The target is a DUF7352 domain-containing protein from a Bacteroidales bacterium.

Target sequence: MKKIYKYTLQIEDKQTLKLPEGSKILSVAEQNNSIVLYALVNTATENVEHVSILIHGTGHPADDVEDYTFLGTVKLYGGDLMFHVFYKKI

Starting antibody Fv (chains H: and L:, numbered sequentially; unprefixed residues are the target's): VH: QVQLQQSGAELVRPGTSVKVSCKASGYDFTKYLMQWIKQRPGQGLEWIGVINPKSGNTDYNANFKGKATLTADKSSSIVYMQLSSLTSDDSAVYFCARTGPRDFDILDYWGQGTTLTVSS VL: DVVMTQTPLSLPVSLGDQASISCSSSQSLLYSDGDNYLHWYLQKPGQSPKLLIYKASNRASGVPDRFSGSGSGTYFTLKISRVEAEDLGVYFCSQSLNLDQTFGGGTKLEIK

The predicted pose of the binder on its target:
């Protein structure tokens, strides 16, 4: 059975998510001044895959995103902070 | 019985490149990530990067981006690490290690290490 | 980066002594699944590191019960109840909240 799960991200330049193998990353959004990632996951597998996440603010260095897929931009704190989220399956 | 067999010691000059190999046996090579770890003499352990042998996808410690390049040959079950523009700071023992099962990412099997000496 | 700090750097003991090694982290290692992603490795002289304890308190296969790990969040302890000669070497803690693991500086367990 497949379900959509929410994963709360840390506000850090780089982090790794562990998802069920074969997950499809769907979107990012703001929730409670946090960044959340939604993925379509297979709940029947115990196998995992790793997803590298980059989060960069507007105007900050981003040379490391070249081999990543852009996922979305999230406004925090009423739009004062804009974060751009990228991912790469490892 | 899982085994990671690394290539032998290297003595090289500054400014050159070197390619270290790690041959895996005793398990399904494409189902486990492979990581590389640096240990300078008398010092701790430093993570270099990781490769998924199935896809060839990689991730690197920022300190090694541009220094280390990881590749995999599925047909031979070998992971390679190339180190470029070598300096004396690159003199160390380098380990390959397999990421362990599932969701806690331990390094459950390690190669024997490859000693790299960069001499001027 | 998650900074791992290990103490002591050197721990001289007599065989049969208790030994205690501490590891602290710059951020909590308690993950959303309720587990602490803190591990201990032993590197014997002339060998590669070998897994000893995973997820703070679980002994790896073949590890004697004189080894025990404890702690949560940002502070962790490895204890050896009766040190034997095969326990000598360098102990490293590590964190794996992300694939880019970081290691403590190591604790050398050696004979007085």
């Amino acid at each position: 059975m497949k379900k959509i799960y929410k994963y709360t991200l840390q506000i850090e330049d780089k982090q790794t998510l562990k998802l069920p193998e074969g997950s499809k990353i769907l979107s990012v959004a703001e929730q409670n001044n946090s960044i959340v990632l939604y993925a379509l996951v297979n709940t029947a597998t115990e196998n995992v895959e790793h997803v590298s996440i980059l989060i960069h603010g507007t105007g900050h260095p981003a040379d490391d995103v070249e081999d990543y897929t852009f996922l979305g931009t999230v406004k925090l704190y009423g739009g004062d902070l804009m974060f751009h989220v990228f991912y790469k399956k490892i | 019985q899982v085994q990671l067999q690394q290539s032998g010691a290297e003595l090289v000059r500054p400014g050159t490149s070197v390619k270290v190999s790690c041959k895996a046996s005793g398990y399904d090579f494409t189902k486990y990530l492979m990581q590389w770890i640096k240990q300078r003499p008398g010092q701790g352990l430093e993570w270099i990067g990781v490769i998924n042998p199935k896809s060839g996808n990689t991730d690197y410690n920022a300190n090694f981006k541009g220094k280390a390049t990881l590749t995999a040959d599925k047909s031979s079950s070998i992971v390679y690490m190339q180190l470029s523009s070598l300096t004396s700071d690159d003199s160390a023992v380098y380990f390959c290690a397999r990421t362990g099962p599932r969701d806690f990412d331990i390094l459950d099997y390690w190669g024997q290490g490859t000693t790299l000496t960069v001499s001027s | 980066d998650v900074v791992m700090t290990q103490t002591p750097l050197s721990l001289p003991v007599s065989l049969g002594d208790q030994a205690s090694i501490s590891c602290s982290s710059s951020q909590s290692l308690l993950y959303s699944d309720g587990d602490n992603y803190l591990h201990w490795y032993l590197q014997k002289p002339g060998q590669s590191p070998k897994l000893l304890i995973y997820k703070a308190s679980n002994r790896a296969s073949g590890v004697p019960d004189r080894f025990s790990g404890s702690g949560s969040g940002t502070y962790f302890t490895l204890k050896i109840s009766r040190v034997e000669a095969e326990d000598l070497g360098v102990y490293f803690c590590s964190q794996s909240l992300n694939l880019d693991q970081t290691f403590g500086g190591g604790t050398k367990l050696e004979i007085k």

All structures and binding effects here are computed, not measured.

## Variant 1

H:V50T/H:N52T/L:Q27K/L:L99W starts around Ile90, which H:Val50 grazes and H:Asn52 packs against and hydrogen-bonds. L:Gln27 brushes Glu12, while L:Leu99 bonds backbone-first to Thr16 and nestles against Thr16, His50 and Ile90. Looking at these mutations, the predicted binding verdict is unfavorable, so the starting design remains the incumbent. L:Lys27 pairs with Glu12, but packing at Thr16 and Ile90 thins, and CDR-H2 loses hydrogen bonds to Lys88 and Lys89. Those losses probably outweigh the new salt bridges.

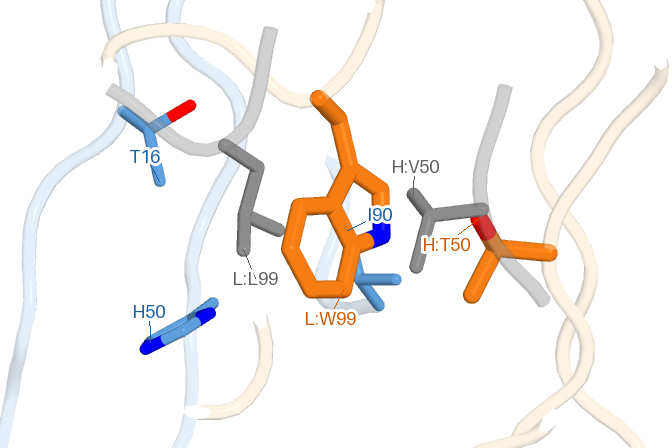
L:L99W and H:V50T beside Thr16, His50 and Ile90, with old side chains gray, new ones orange and target residues blue. Dashes in these pictures mark polar contacts in a single prediction; only those that persist from model to model count as bonds in the text.

## Variant 2

H:R102G/L:Y37P/L:L99M replaces H:Arg102, which leans on Glu46, L:Tyr37, which skims Lys18, and L:Leu99 again. With these mutations, the binder is expected to bind about as tightly, and the incumbent stays. The glycine and proline make no lasting contact, and L:Met99 keeps only the Thr16 backbone bond and His50 packing. New salt bridges to Lys14 and Lys88 may compensate.

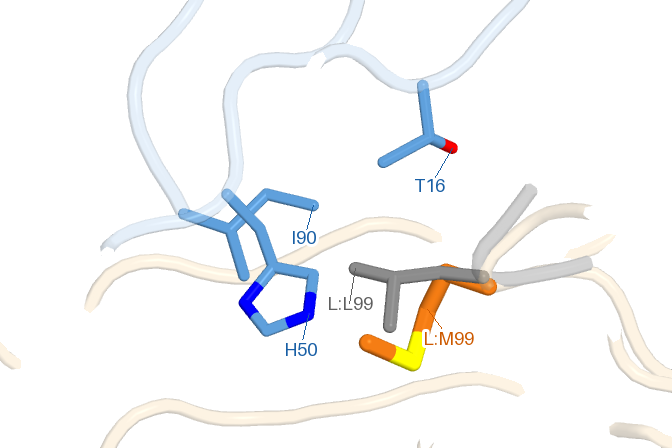
L:L99M with Thr16, His50 and Ile90.

## Variant 3

H:N57I/L:N98Y/L:L99T removes H:Asn57, which bonds to the Lys89 backbone and contacts Ile90. It also replaces L:Leu99 and L:Asn98, which rests on Gln15 and Thr16 and bonds to the latter's backbone. Upon mutation, the complex is predicted to form less readily. H:Ile57 meets Lys88, L:Tyr98 meets Gln10, and L:Thr99 moves to Lys14 and Gln15. CDR-L3 thus lets go of the Thr16 strand position, a plausible cost.

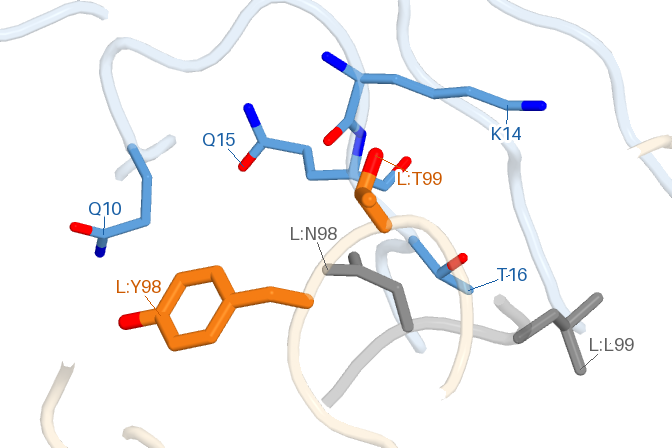
L:L99T and L:N98Y with Gln10, Lys14, Gln15 and Thr16, the old binder overlaid on the new pose.

## Variant 4

H:D103I/H:D105E/L:N98T changes L:Asn98 and both CDR-H3 aspartates. H:Asp103 only brushes Lys18 and Val48, whereas H:Asp105 salt-bridges Lys18 and hydrogen-bonds His50. This variant is thought to be less able to bind. H:Ile103 finds no partner, and H:Glu105 and L:Thr98 hardly reach the target. Glutamate keeps the charge, but its extra methylene may misplace the carboxylate.

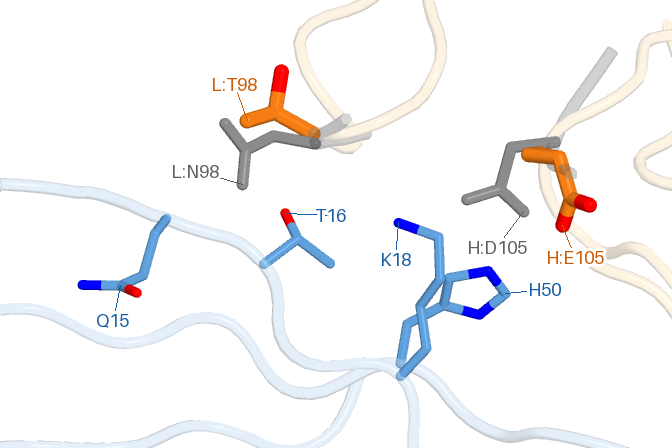
H:D105E and L:N98T with Gln15, Thr16, Lys18 and His50.

## Variant 5

H:N52F/H:S55M/L:L97E alters H:Asn52 and H:Ser55, both beside Ile90, and L:Leu97, whose backbone bonds to Lys18. The computed binding verdict is strongly unfavorable. No reliable pose emerges, so the cause is uncertain, though phenylalanine cannot supply asparagine's side-chain hydrogen bond.

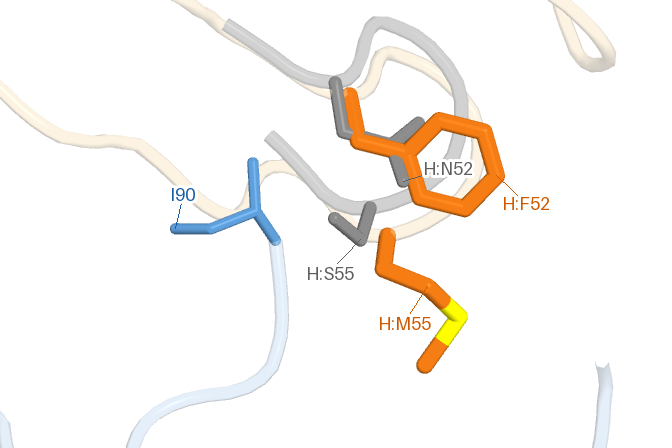
H:N52F and H:S55M beside Ile90.

## Variant 6

H:D103E/H:F104I/L:N98E swaps the loosely engaged H:Asp103, H:Phe104, which has no steady partner, and L:Asn98 at Gln15 and Thr16. The binder is expected to bind less tightly. The heavy-chain contacts change little, but L:Glu98 loses Thr16 and sits near Glu12, where like charges probably repel.

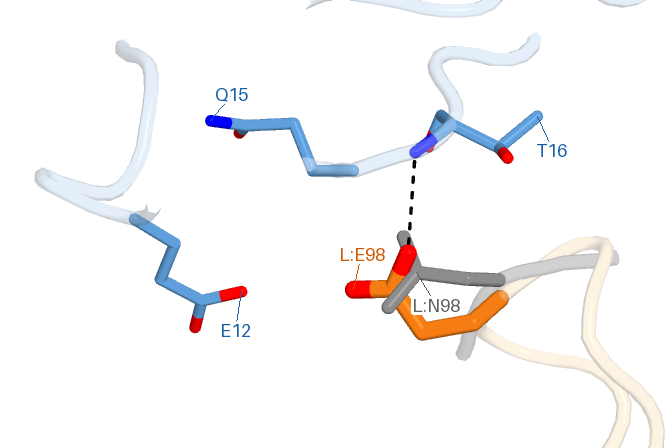
L:N98E with Glu12, Gln15 and Thr16.

## Variant 7

H:R102Y/H:D105Y/L:L99Y puts tyrosines at the contacts with Glu46, with Lys18 and His50, and with Thr16, His50 and Ile90, respectively. The complex is predicted to form about as readily, and the incumbent stands. In a shifted pose, H:Tyr102 is unengaged, H:Tyr105 covers Thr16, Lys18 and His50 while still bonding to His50, and L:Tyr99 bonds to Ser52. Ring packing, plus a salt bridge from H:Lys54 to Glu21, may make up for the lost charge pair.

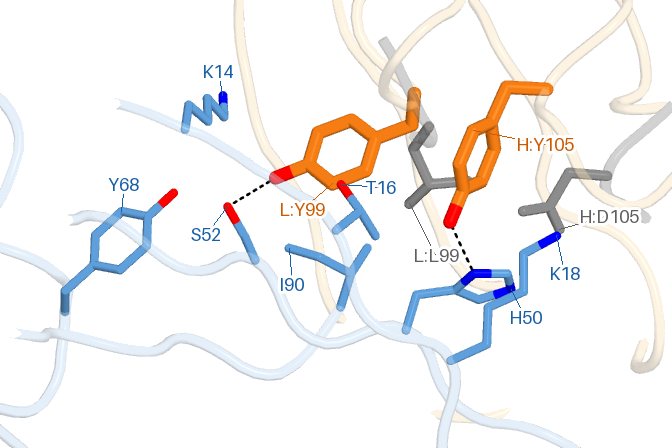
L:L99Y and H:D105Y with Lys14, Thr16, Lys18, His50, Ser52, Tyr68 and Ile90.

## Variant 8

H:N57F/H:T58W/H:R102H/L:L99T revisits the contacts with Lys89, Glu46 and Thr16 and adds H:Thr58, whose backbone bonds to Lys88. The variant is thought to be far less able to bind. Without a trustworthy pose, it is only a guess that adjacent aromatic rings crowd CDR-H2.

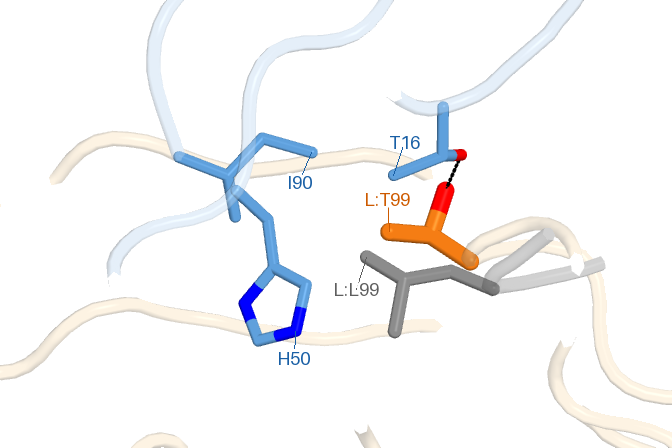
L:L99T with Thr16, His50 and Ile90.

## Variant 9

H:R102K/H:D103E/L:L97Y makes conservative changes near Glu46 and Val48 and enlarges L:Leu97, the backbone partner of Lys18. The predicted verdict is neutral, so nothing is carried forward. H:Lys102 salt-bridges Glu46, H:Glu103 is unengaged, and L:Tyr97 keeps the backbone bond. H:Pro101 reaches Asn47 and Val48 while H:Leu33 leaves His50, so gains and losses may cancel.

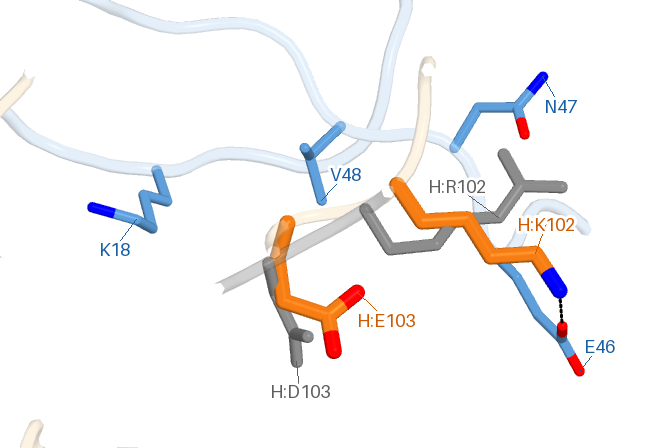
H:R102K and H:D103E with Lys18, Glu46, Asn47 and Val48.

## Variant 10

H:S55M/H:T58M/H:R102S/L:N98F changes residues facing Ile90, Lys88, Glu46 and Thr16, in that order. The binder is expected to bind much less tightly. The model cannot settle on a pose, so no single mutation can be blamed.

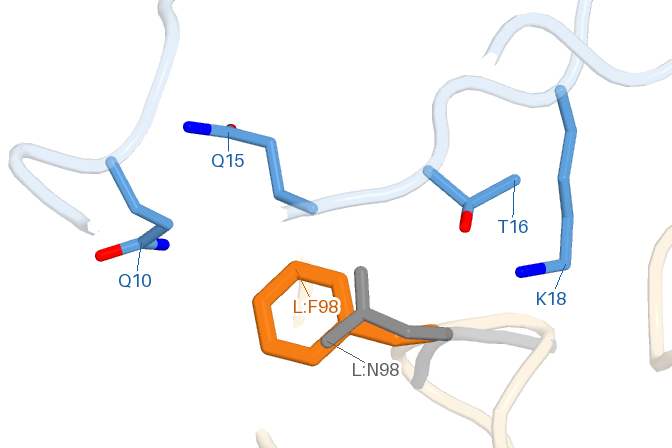
L:N98F with Gln10, Gln15, Thr16 and Lys18.

## Variant 11

H:N52M/H:T58Y/L:Q27H/L:N98Y replaces the hydrogen-bond partners of Ile90, Lys88 and Thr16, along with L:Gln27 near Glu12. The complex is predicted to form far less readily, and its geometry is unreliable. Losing both asparagine amides could contribute, as could the added bulk.

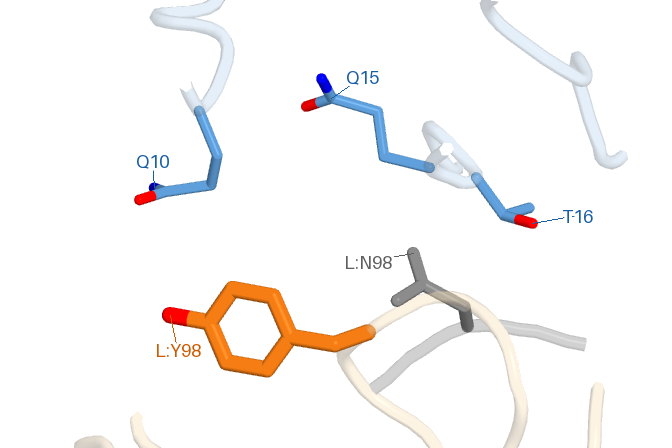
L:N98Y with Gln10, Gln15 and Thr16.

## Variant 12

H:R102I/H:D105S/L:N98I removes the arginine at Glu46, the aspartate at Lys18 and His50, and the asparagine at Thr16. The variant is thought to be less able to bind. H:Ile102 contacts nothing consistently, and H:Ser105 and L:Ile98 only skim the surface. Extra packing from H:Val50 and H:Phe104 and a salt bridge to Lys88 apparently cannot repay the lost polar contacts.

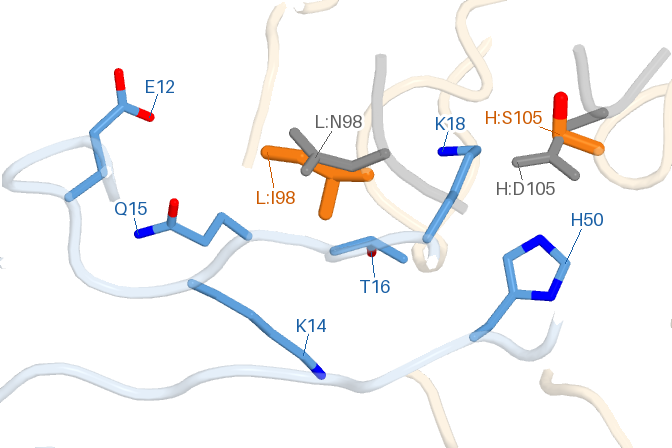
L:N98I and H:D105S with Glu12, Lys14, Gln15, Thr16, Lys18 and His50.

## Variant 13

H:L33W/H:N57G/H:T58P targets H:Leu33, which rests against His50, and the CDR-H2 pair holding Lys89 and Lys88. The computed verdict is unfavorable. H:Trp33 packs against Ile90 and bonds to its backbone, and H:Pro58 keeps the Lys88 bond. H:Gly57, however, loses Lys89 and Ile90, and a glycine-proline pair may also disturb the loop.

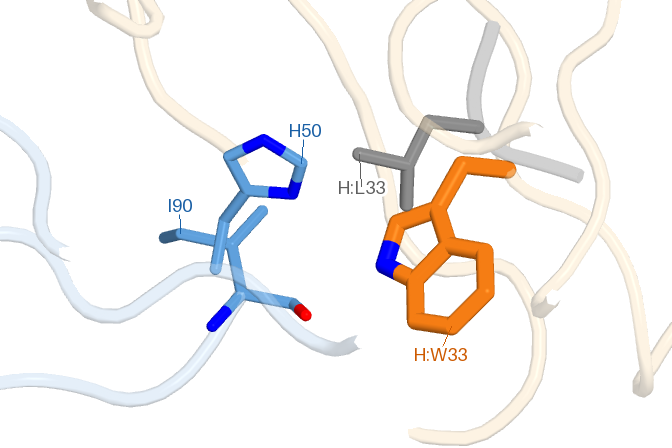
H:L33W with His50 and Ile90.

## Variant 14

H:T58G/H:D105I/L:S96F/L:L99Y changes the partners of Lys88, Lys18, His50 and Thr16, including L:Ser96, which grazes Lys18. The binder is expected to bind less tightly. H:Gly58 retains its backbone bond, but H:Ile105 and L:Phe96 are disengaged, and L:Tyr99 loses His50 and the Thr16 bond. Since variant 7 tolerates that tyrosine alongside an engaged H:Tyr105, losing the H:105 contacts is a reasonable suspect.

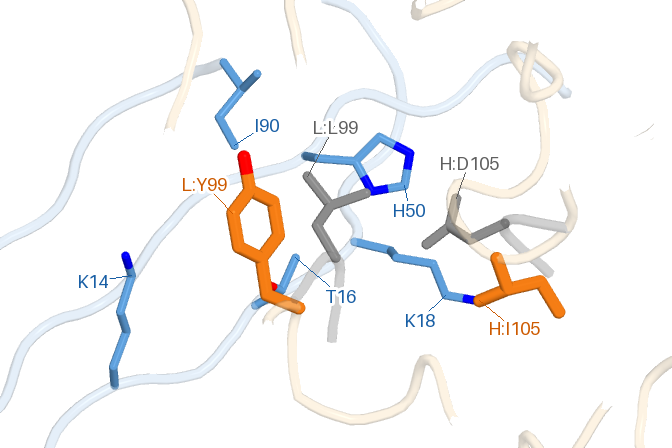
L:L99Y and H:D105I with Lys14, Thr16, Lys18, His50 and Ile90.

## Variant 15

H:T58F/H:D59N/L:N98Y alters the residues bonded to Lys88 and Thr16 and neutralizes H:Asp59, which salt-bridges Lys14 and contacts Ile90. The complex is predicted to form far less readily, with no dependable pose. The missing charge may matter, but aromatics at H:58 and L:98 also accompany earlier steep drops.

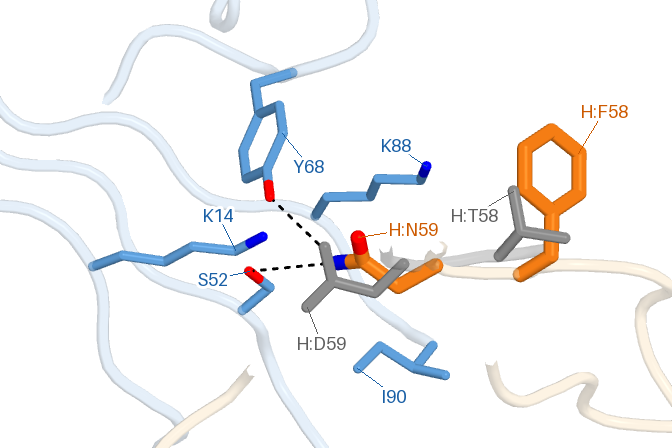
H:D59N and H:T58F with Lys14, Ser52, Tyr68, Lys88 and Ile90.

## Variant 16

H:L33I/H:P101R/L:S32Q changes H:Leu33 at His50 and two residues without steady contacts, H:Pro101 and L:Ser32. The variant is thought to be better able to bind, and becomes the incumbent. H:Arg101 salt-bridges Glu21, lies against Asn47 and forms a backbone-to-backbone bond with Val48. H:Ile33 and L:Gln32 merely brush His50 and Tyr7. The arginine's reach to an acidic loop residue is the likeliest explanation, though it is never tested alone.

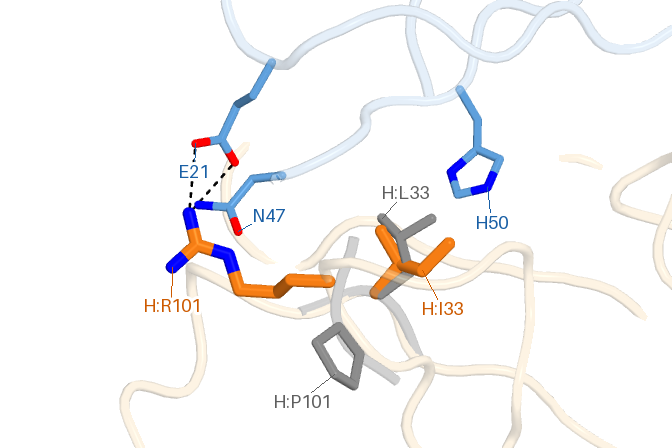
H:P101R and H:L33I with Glu21, Asn47 and His50, the old binder overlaid on the new pose.

## Variant 17

H:T58L/H:I106V/L:N98K, added to the new incumbent, replaces H:Thr58 at Lys88, the noncontacting H:Ile106 and L:Asn98 at Thr16. The predicted verdict is favorable, and these mutations are kept too. L:Lys98 trades Thr16 for a salt bridge with Glu12, which fits the apparent repulsion of glutamate there. H:Leu58 retains the Lys88 bond and H:Val106 stays out of contact. H:Ile33 and H:Val50 close on Ile90, which may also help, although L:Leu97 releases Lys18.

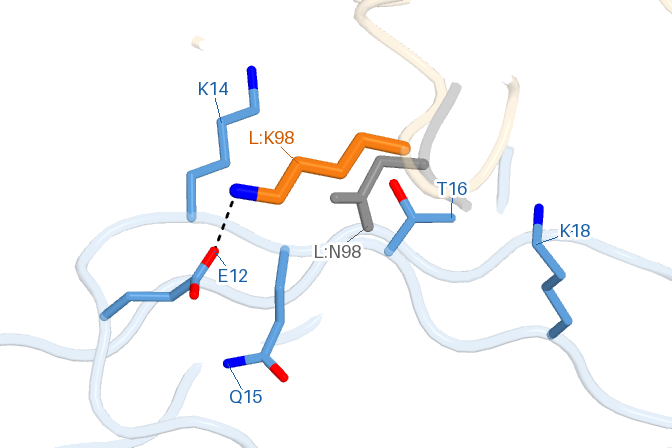
L:N98K with Glu12, Lys14, Gln15, Thr16 and Lys18.

## Variant 18

H:Y32H/H:D103E/H:F104I/L:Q101L changes residues with no steady contacts, apart from H:Asp103 grazing Glu46. The binder is expected to bind more tightly, and this becomes the incumbent. None of the new side chains engages the target, so direct contacts do not explain the gain. The loops may settle differently, since H:Arg102 now meets Asn47 and L:Asp100 salt-bridges Lys14. H:D103E/H:F104I also appears in variant 6, which adds suspicion to L:N98E there, although the backgrounds differ.

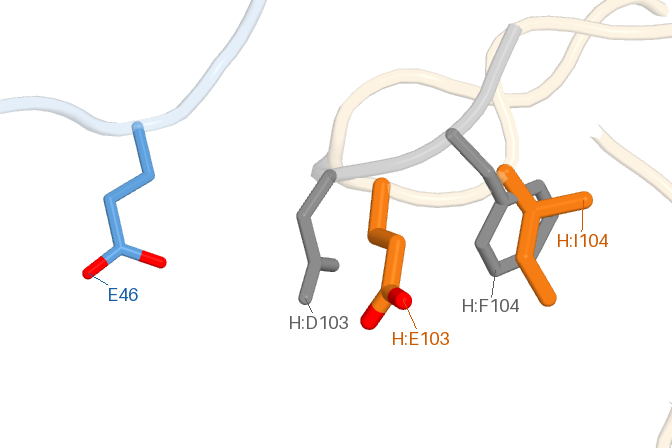
H:D103E and H:F104I near Glu46.

## What the predictions favor

Variant 18 is the best design, combining the mutations of variants 16, 17 and 18. It has a confidently modelled interface and is predicted to bind far better than the start.

Final sequence: VH: QVQLQQSGAELVRPGTSVKVSCKASGYDFTKHIMQWIKQRPGQGLEWIGVINPKSGNLDYNANFKGKATLTADKSSSIVYMQLSSLTSDDSAVYFCARTGRREIDVLDYWGQGTTLTVSS VL: DVVMTQTPLSLPVSLGDQASISCSSSQSLLYQDGDNYLHWYLQKPGQSPKLLIYKASNRASGVPDRFSGSGSGTYFTLKISRVEAEDLGVYFCSQSLKLDLTFGGGTKLEIK

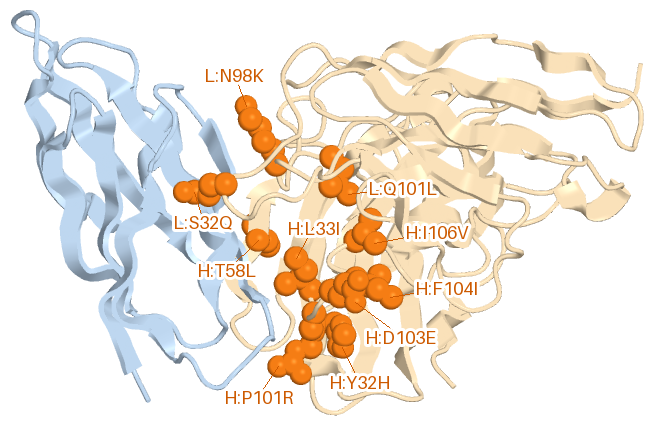
The final complex, with the target pale blue, the binder pale orange and mutated side chains as orange spheres.

The predictions favor complementary charges: arginine at H:101 for Glu21, lysine at L:98 for Glu12, aspartates at H:59 and L:100 for Lys14, and aspartate at H:105 for Lys18 and a hydrogen bond to His50. Tyrosine is the only H:105 replacement seen without a predicted loss.

They also favor medium aliphatic side chains around Ile90, supplied by H:Ile33, H:Val50 and L:Leu99, the last also covering Thr16 and His50. L:Tyr31 and L:Tyr37 flank Lys18. Hydrogen bonds complete the fit, from H:Asn52 and H:Asn57 to the backbone of Ile90 and Lys89, and from the backbone of H:Leu58 and L:Leu99 to Lys88 and Thr16.

The models argue against acidic or aromatic residues at L:98, aromatics at H:58, replacing the CDR-H2 asparagines, and H:105 side chains that let go of Lys18 and His50. Every mutation is tested in company, so these single-position preferences remain inferences.